# Varying a minibinder against a DinB family protein

The target, a DinB family protein from Lewinellaceae (possibly a single domain of it): MTTEFYQEQYEVLHRPMPMFGSGVEESLEPIDEADFHQPVGHRTIAQLVGHIVAWRRNTALRFRGLPRPKIELNSPEDWPDYSGKTKAEMLAELRETKNEMLRAFEEFDYGKVNEKLHPDYYYTYRHALDGAVQHDIYHLGQINLLAKLISS

The starting binder, 66 residues long: SFMFISYRGLIMSIASIILEFQKNNPSEEMKKFIVKIKKILHELGENAKAKGFPELLELAEELIAL

In silico complex, binder last:
Amino acid sequence: MTTEFYQEQYEVLHRPMPMFGSGVEESLEPIDEADFHQPVGHRTIAQLVGHIVAWRRNTALRFRGLPRPKIELNSPEDWPDYSGKTKAEMLAELRETKNEMLRAFEEFDYGKVNEKLHPDYYYTYRHALDGAVQHDIYHLGQINLLAKLISS
Amino acid sequence: SFMFISYRGLIMSIASIILEFQKNNPSEEMKKFIVKIKKILHELGENAKAKGFPELLELAEELIAL
Repeated sequence: MTTEFYQEQYEVLHRPMPMFGSGVEESLEPIDEADFHQPVGHRTIAQLVGHIVAWRRNTALRFRGLPRPKIELNSPEDWPDYSGKTKAEMLAELRETKNEMLRAFEEFDYGKVNEKLHPDYYYTYRHALDGAVQHDIYHLGQINLLAKLISS
Repeated sequence: SFMFISYRGLIMSIASIILEFQKNNPSEEMKKFIVKIKKILHELGENAKAKGFPELLELAEELIAL
């Protein structure tokens, strides 16, 4: 496992994707400000952006060996209130946290990749690295879906 | 491969939205969204097949049928 392996996977998520034909920023560019807050079912693009950004920031701190707050399931830290965020702010945060994750992959000590995150868990840094990429794939897919539904 | 994992992750993510929307007695508007989402999921499966992963089209079709 190397920095380049995770950086390359992460970069692919942010450019035009053959699977959907568009990257997340390209998909969101034509979306009007108000539509970031338009519910599709019980979800908004803004909610998904806040969730992704929160986990990227927290996960980047973990890989850099820095102090990080615990994110509790369904807490305000897990699903921050982005109802006041502008489109420009949300797109900027997606770009900023992408770069934070790329730097975190570079700074991670891969000699620790098979070490447990905590003595009482079987979950290792390898699981966390893989999970960070998978979490982004999962939720960026949801953002792209909502964007398609709003613009159709 | 990364492409396989990416396609599978997207398929599972979209399918999870379908299941979420179906479980709460969907409104007529929501039923229209579900139809659109199922079409998108099938198209994603077709794209995965075109990239050499026909088993992912099978997965997409199974998830649509749930």

The site centres on a target helix carrying I137, Y138, G141, Q142, N144, L145 and L149. It is flanked by the target's helical residues Q9, V12, M19 and F20 and by a loop spanning V40 to R43. The binder meets this surface with its first and second helices.

All structures and binding outcomes here are computational predictions, not measurements. Each variant is made from the best design so far, the incumbent, and compared with it. Changes always refer to the binder.

## L10Q

Q: What happens when glutamine replaces L10 in the first helix?

A: Predicted binding is about the same, so the starting design stays. Leucine rests against the target's M19, F20 and I137, whereas glutamine lies against target G141. Those hydrophobic leucine contacts appear dispensable.

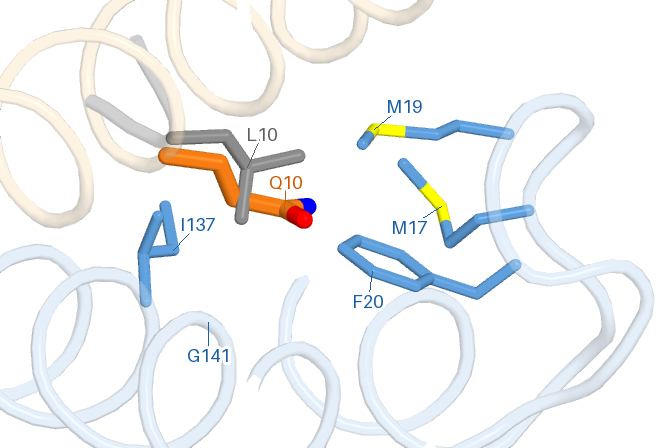
L10Q near target M19, F20, I137 and G141, with the old side chain gray, the new one orange and target residues blue. Only one of the repeated predictions is pictured each time, with dashes for its possible hydrogen bonds; the text goes by what most predictions agree on, which may be fewer bonds.

## I37A

Q: How does the binder fare with I37, in the second helix, trimmed to alanine?

A: It is a better predicted binder and becomes the incumbent. Isoleucine presses on the target's L145 and L149, which alanine only grazes, and binder F21 and M30 lose touch with target G41. Lost contacts do not explain a gain, though a smaller side chain may let the helices settle more comfortably.

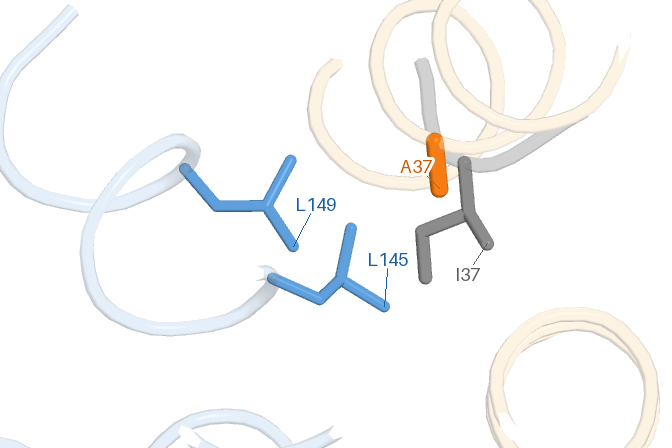
I37A beside target L145 and L149.

## E20N

Q: What does a neutral amide do in place of the first helix's acidic E20?

A: The predicted effect is negligible, and E20 stays. In this incumbent, the glutamate lacks its starting salt bridge to target R43 and merely brushes target H42. Asparagine sits against H42 and hydrogen bonds to it, with no evident benefit.

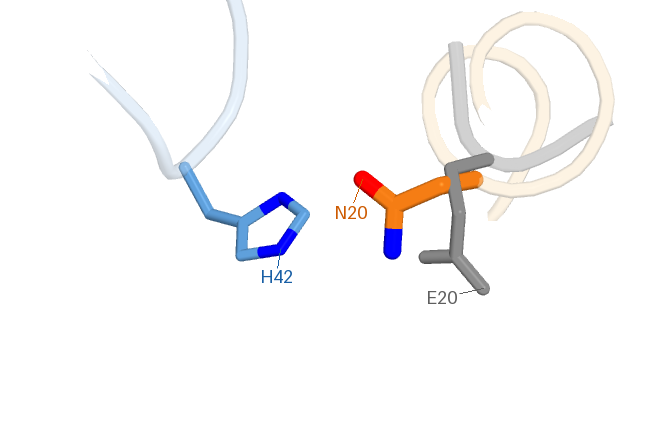
E20N next to target H42.

## L10Q + I14Q

Q: What if L10 and I14, a helical turn apart, both become glutamine?

A: The variant outperforms the incumbent in silico, and both changes are carried forward. Position 10 leaves the target's M19, F20 and I137 for L140 and G141, and hydrogen bonds to N144. Position 14 gives up target F20, keeps L145 and hydrogen bonds to the backbone of G141. Binder F2 and M3 now reach target F20.

Glycine leaves its backbone accessible, which plausibly suits an amide partner. L10Q alone is neutral in the starting design, but I14Q is not tried alone, so the gain belongs to the pair.

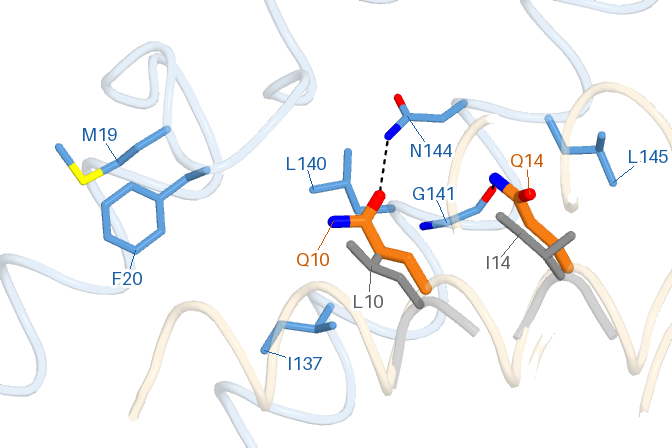
L10Q + I14Q among target M19, F20, I137, L140, G141, N144 and L145.

## K36F

Q: How does phenylalanine do in place of K36 in the second helix?

A: Predicted binding is far weaker, and the change is dropped. Lysine only skims the target's L149 and S152. With phenylalanine the binder cannot be placed reliably, so there are no new contacts to interpret. A large hydrophobic ring may be ill suited to this edge of the interface.

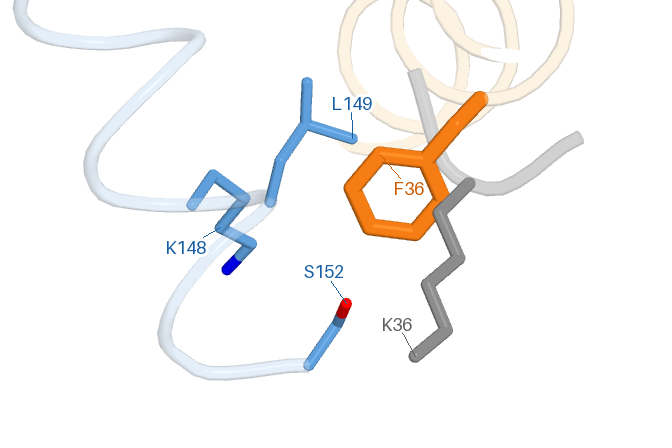
K36F with target K148, L149 and S152.

## S16W + F21W

Q: What comes of putting tryptophan at both S16 and F21 in the first helix?

A: The variant performs on a par with the incumbent in silico and is not kept. W16 loses serine's hydrogen bond to target Y138, while W21 extends beyond target V40 to L145, L146 and L149. The salt bridge from binder E20 to target R43 also disappears. Gains and losses may cancel.

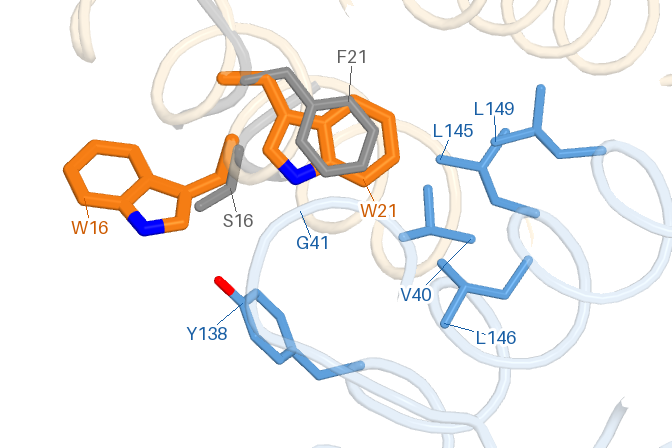
S16W + F21W with target V40, Y138, L145, L146 and L149.

## Q14A

Q: What follows when Q14 is shortened to alanine?

A: The predicted effect is strongly negative, so Q14 remains. Alanine loses the hydrogen bond to the backbone of target G141 and hardly reaches L145. Binder Q10 also loses its bond to target N144, suggesting that the glutamines support each other in this incumbent.

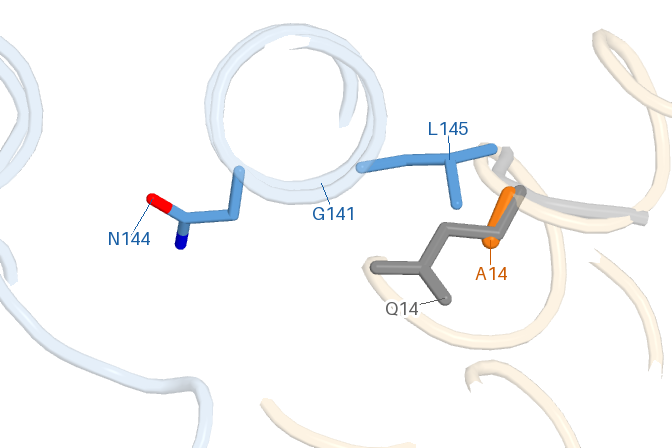
Q14A facing target G141, N144 and L145.

## F2Y + E20R

Q: What results from adding a hydroxyl to F2, at the start of the first helix, while reversing the charge of E20?

A: This is a much poorer predicted binder, and neither change is kept. Tyrosine holds the target's Q9, V12 and F20 but loses V133 and I137. Arginine cannot form glutamate's salt bridge with target R43, and binder F33 loses target V40 and L149. A hydroxyl near hydrophobic residues or repulsion between arginines could be responsible; this variant cannot separate them.

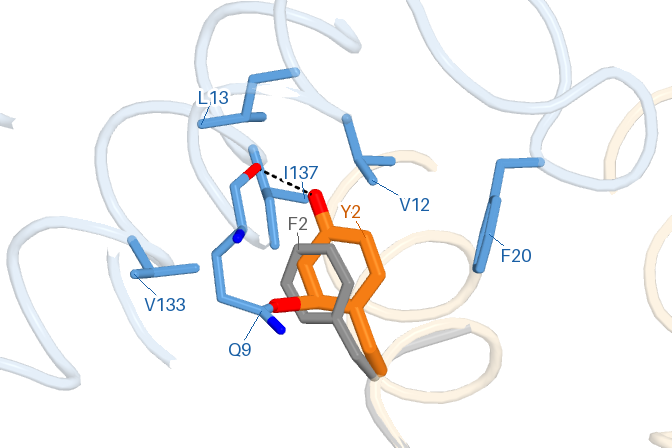
F2Y amid target Q9, V12, L13, F20, V133 and I137.

## E20L

Q: How does leucine compare with glutamate at position 20?

A: The variant is predicted to bind far more weakly and is set aside. The salt bridge to target R43 goes, leucine finds no lasting partner, and binder F33 slips off target V40. Since asparagine is tolerated in an earlier incumbent, polarity may matter more than charge beside this loop.

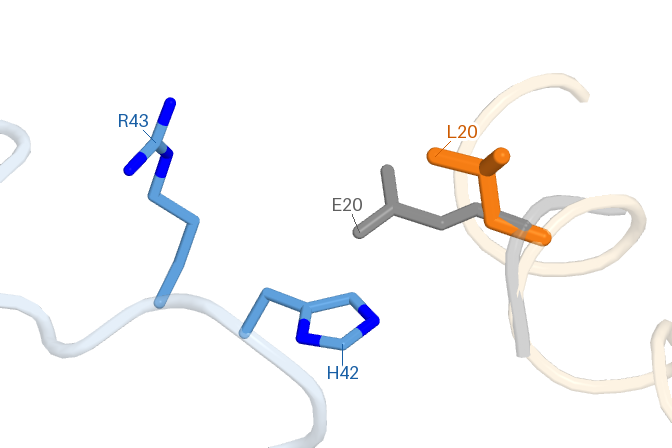
E20L near target H42 and R43.

## S13G

Q: What is the effect of removing the side chain of S13, midway along the first helix?

A: Predicted binding is much stronger, making this the new incumbent. Serine contacts the target's Y138 and Q142 and hydrogen bonds to the Y138 backbone. Glycine instead bonds to Q142 through its own backbone, and binder M12 comes to rest on Y138. Glycine usually costs helix stability, but here it may allow a closer approach to the target.

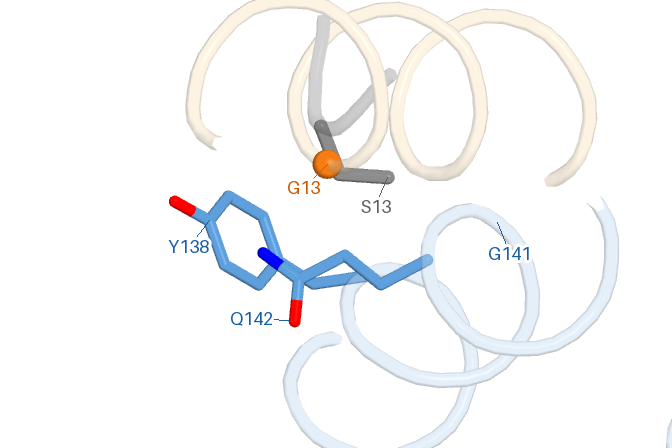
S13G opposite target Y138, G141 and Q142.

## F21W

Q: What does tryptophan at position 21 do on its own?

A: It makes little difference to predicted binding, so F21 stays. The larger ring keeps the target's V40 and L149 and adds L145 and L146, while binder I17 loses L145. The extra bulk may simply redistribute the packing.

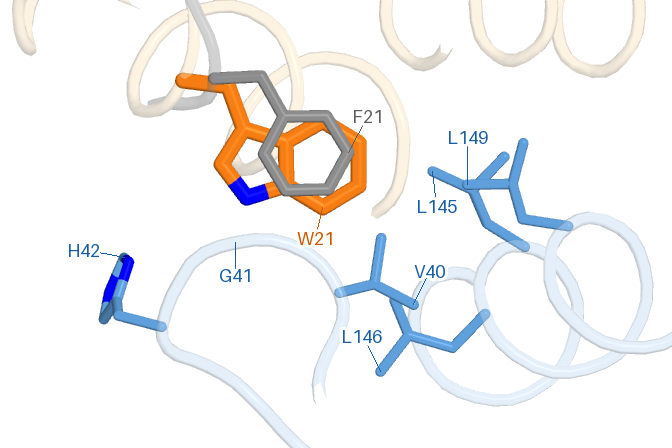
F21W with target V40, L145, L146 and L149.

## M3E

Q: What happens when M3, early in the first helix, becomes glutamate?

A: The predicted effect is neutral, and the incumbent stands. Both side chains lie against target F20. Glutamate's methylene groups can presumably supply that contact while its charge stays in water.

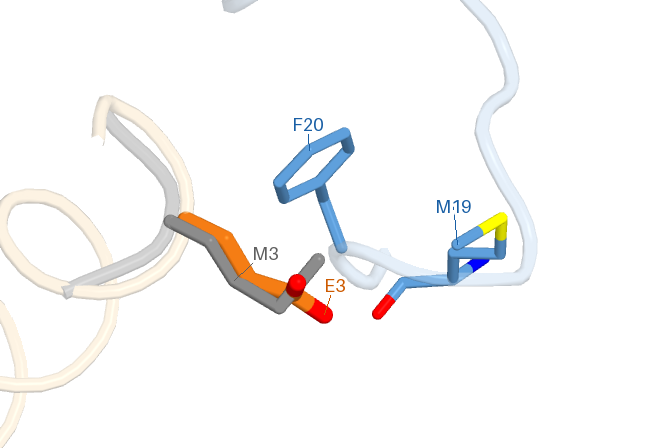
M3E beside target M19 and F20.

## Q14A + F33T

Q: How does alanine at position 14 fare together with threonine for F33 in the second helix?

A: The pair roughly matches the incumbent in silico and is not adopted. A14 loses the hydrogen bond to target G141 but sits against L145. T33 keeps target L149 and gives up V40, and binder S16 gains a hydrogen bond to target Q142.

Q14A alone is very costly in the earlier incumbent, so context matters. The fit around G13 may reduce reliance on Q14, though a contribution from F33T cannot be excluded.

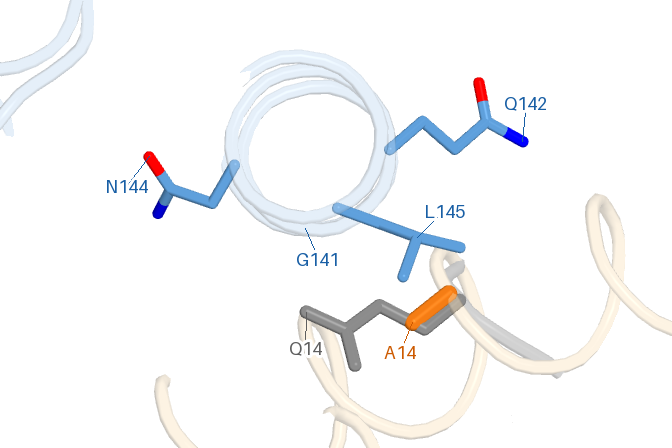
Q14A with target G141, Q142, N144 and L145.

## F33E

Q: What if position 33 carries a negative charge?

A: The variant underperforms by a wide margin in silico, and F33 is retained. Phenylalanine spans the target's V40 and L149, whereas glutamate makes no consistent contact. The bond from binder G13 to target Q142 goes too, as does the contact of binder F2 with target I137. The cost of burying a charge between hydrophobic residues probably shifts the whole binder.

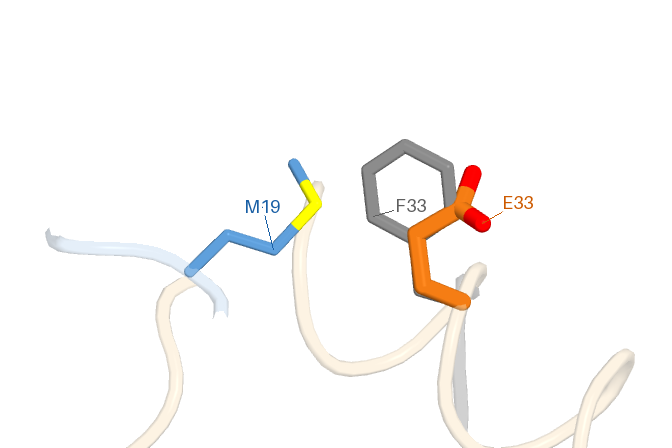
F33E with target M19, showing the old binder laid onto the new pose.

## F2M

Q: How does a flexible methionine compare with the ring of F2?

A: Predicted binding is essentially unchanged, and F2 stays. Methionine keeps the target's Q9 and V12 and trades L13, V133 and I137 for F20. This patch seems to accept more than one hydrophobic shape.

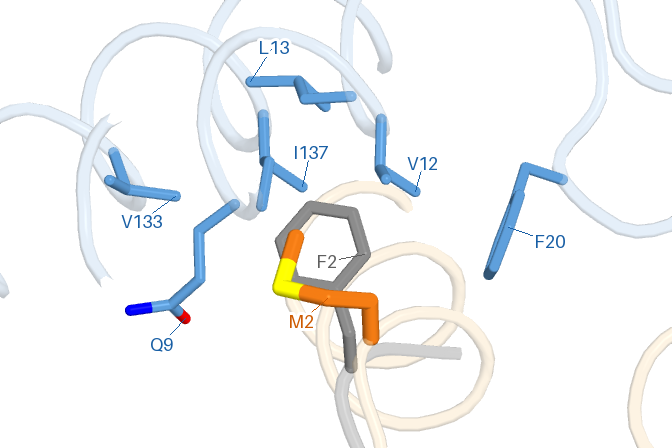
F2M among target Q9, V12, L13, F20, V133 and I137.

## F33L

Q: What does leucine do at position 33?

A: It gives a comparable predicted binder, leaving the incumbent in place. Leucine meets the target's V40 and L149 just as phenylalanine does, so an aromatic ring appears unnecessary.

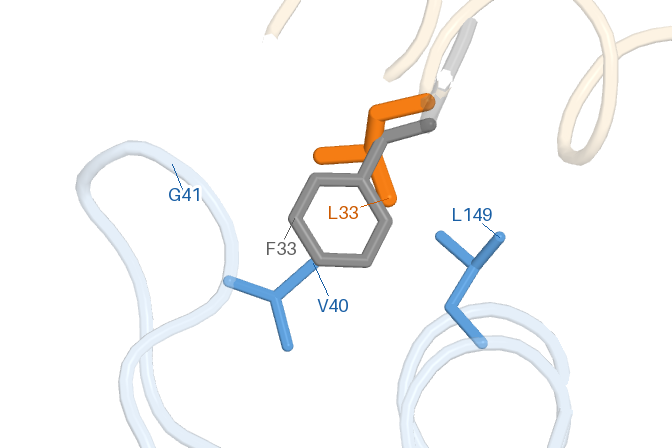
F33L next to target V40, G41 and L149.

## K36N

Q: What comes of exchanging K36 for asparagine?

A: There is no appreciable predicted effect, and K36 remains. Both residues make only glancing contact with the target's L149 and S152. The positive charge looks dispensable, which suggests that the K36F penalty arises from bulk or hydrophobicity.

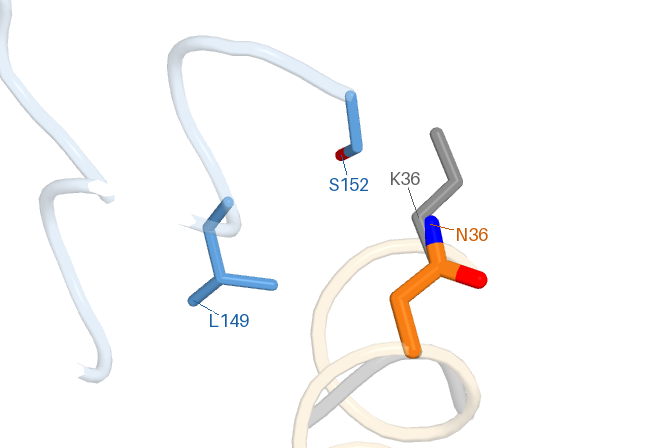
K36N near target L149 and S152.

## I17T + F21Y

Q: What happens when the first helix gains hydroxyl groups at positions 17 and 21?

A: Predicted binding holds level, and neither change is carried forward. T17 hydrogen bonds to target Q142 and keeps L145 but loses L146. Y21 bonds to the backbone of target V40 but loses L149. The new hydrogen bonds may offset the reduced packing and the loss of binder E20's salt bridge to target R43.

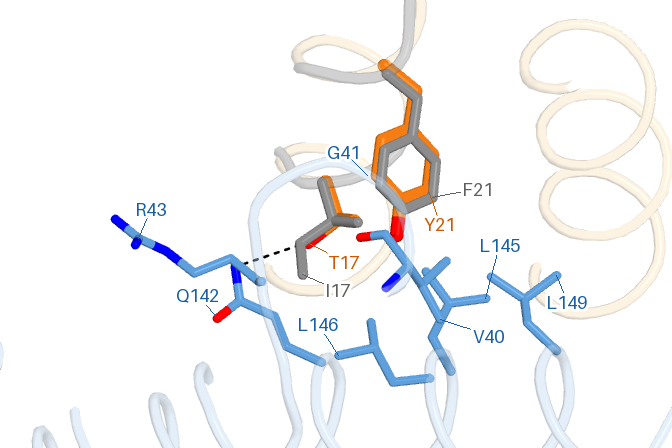
I17T + F21Y with target V40, R43, Q142, L145, L146 and L149.

## L10Q + S13G + I14Q + I37A

The best design overall carries these four changes: SFMFISYRGQIMGQASIILEFQKNNPSEEMKKFIVKAKKILHELGENAKAKGFPELLELAEELIAL

It is predicted to bind far more tightly than the starting design, and its interface is modelled with confidence.

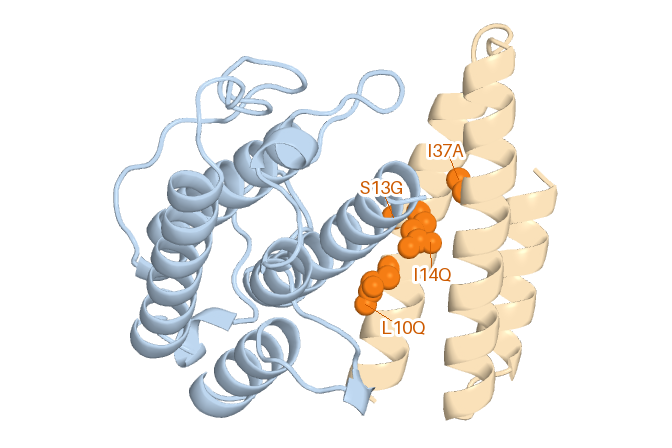
The final complex, with the target pale blue, the binder pale orange and side chains that differ from the start as orange spheres.

## What this target wants from a binder

At the centre, the predictions favor a close, polar fit against the target helix. Binder Q10, G13 and Q14 hydrogen bond to target N144, Q142 and the G141 backbone, respectively. Glycine is much preferred to serine at 13, while the need for glutamine at 14 depends on the surrounding sequence. Opposite target L145 and L149, alanine is favored over isoleucine at binder position 37.

Around that centre, the predictions favor mostly hydrophobic side chains. Binder F2 covers the patch around target V12 and I137, and binder I17, F21, F33 and I40 cover target V40, L145, L146 and L149. Several of these positions accept other shapes, and some accept a hydroxyl, but extra bulk or hydrogen bonds bring no predicted gain in the variants tried.

At the edges, the predictions favor polar residues at binder positions 20 and 36. E20 can pair with target R43, although some variants lose that bridge at no net cost. The changes to avoid are leucine at 20, phenylalanine at 36, glutamate at 33 and the combination F2Y + E20R.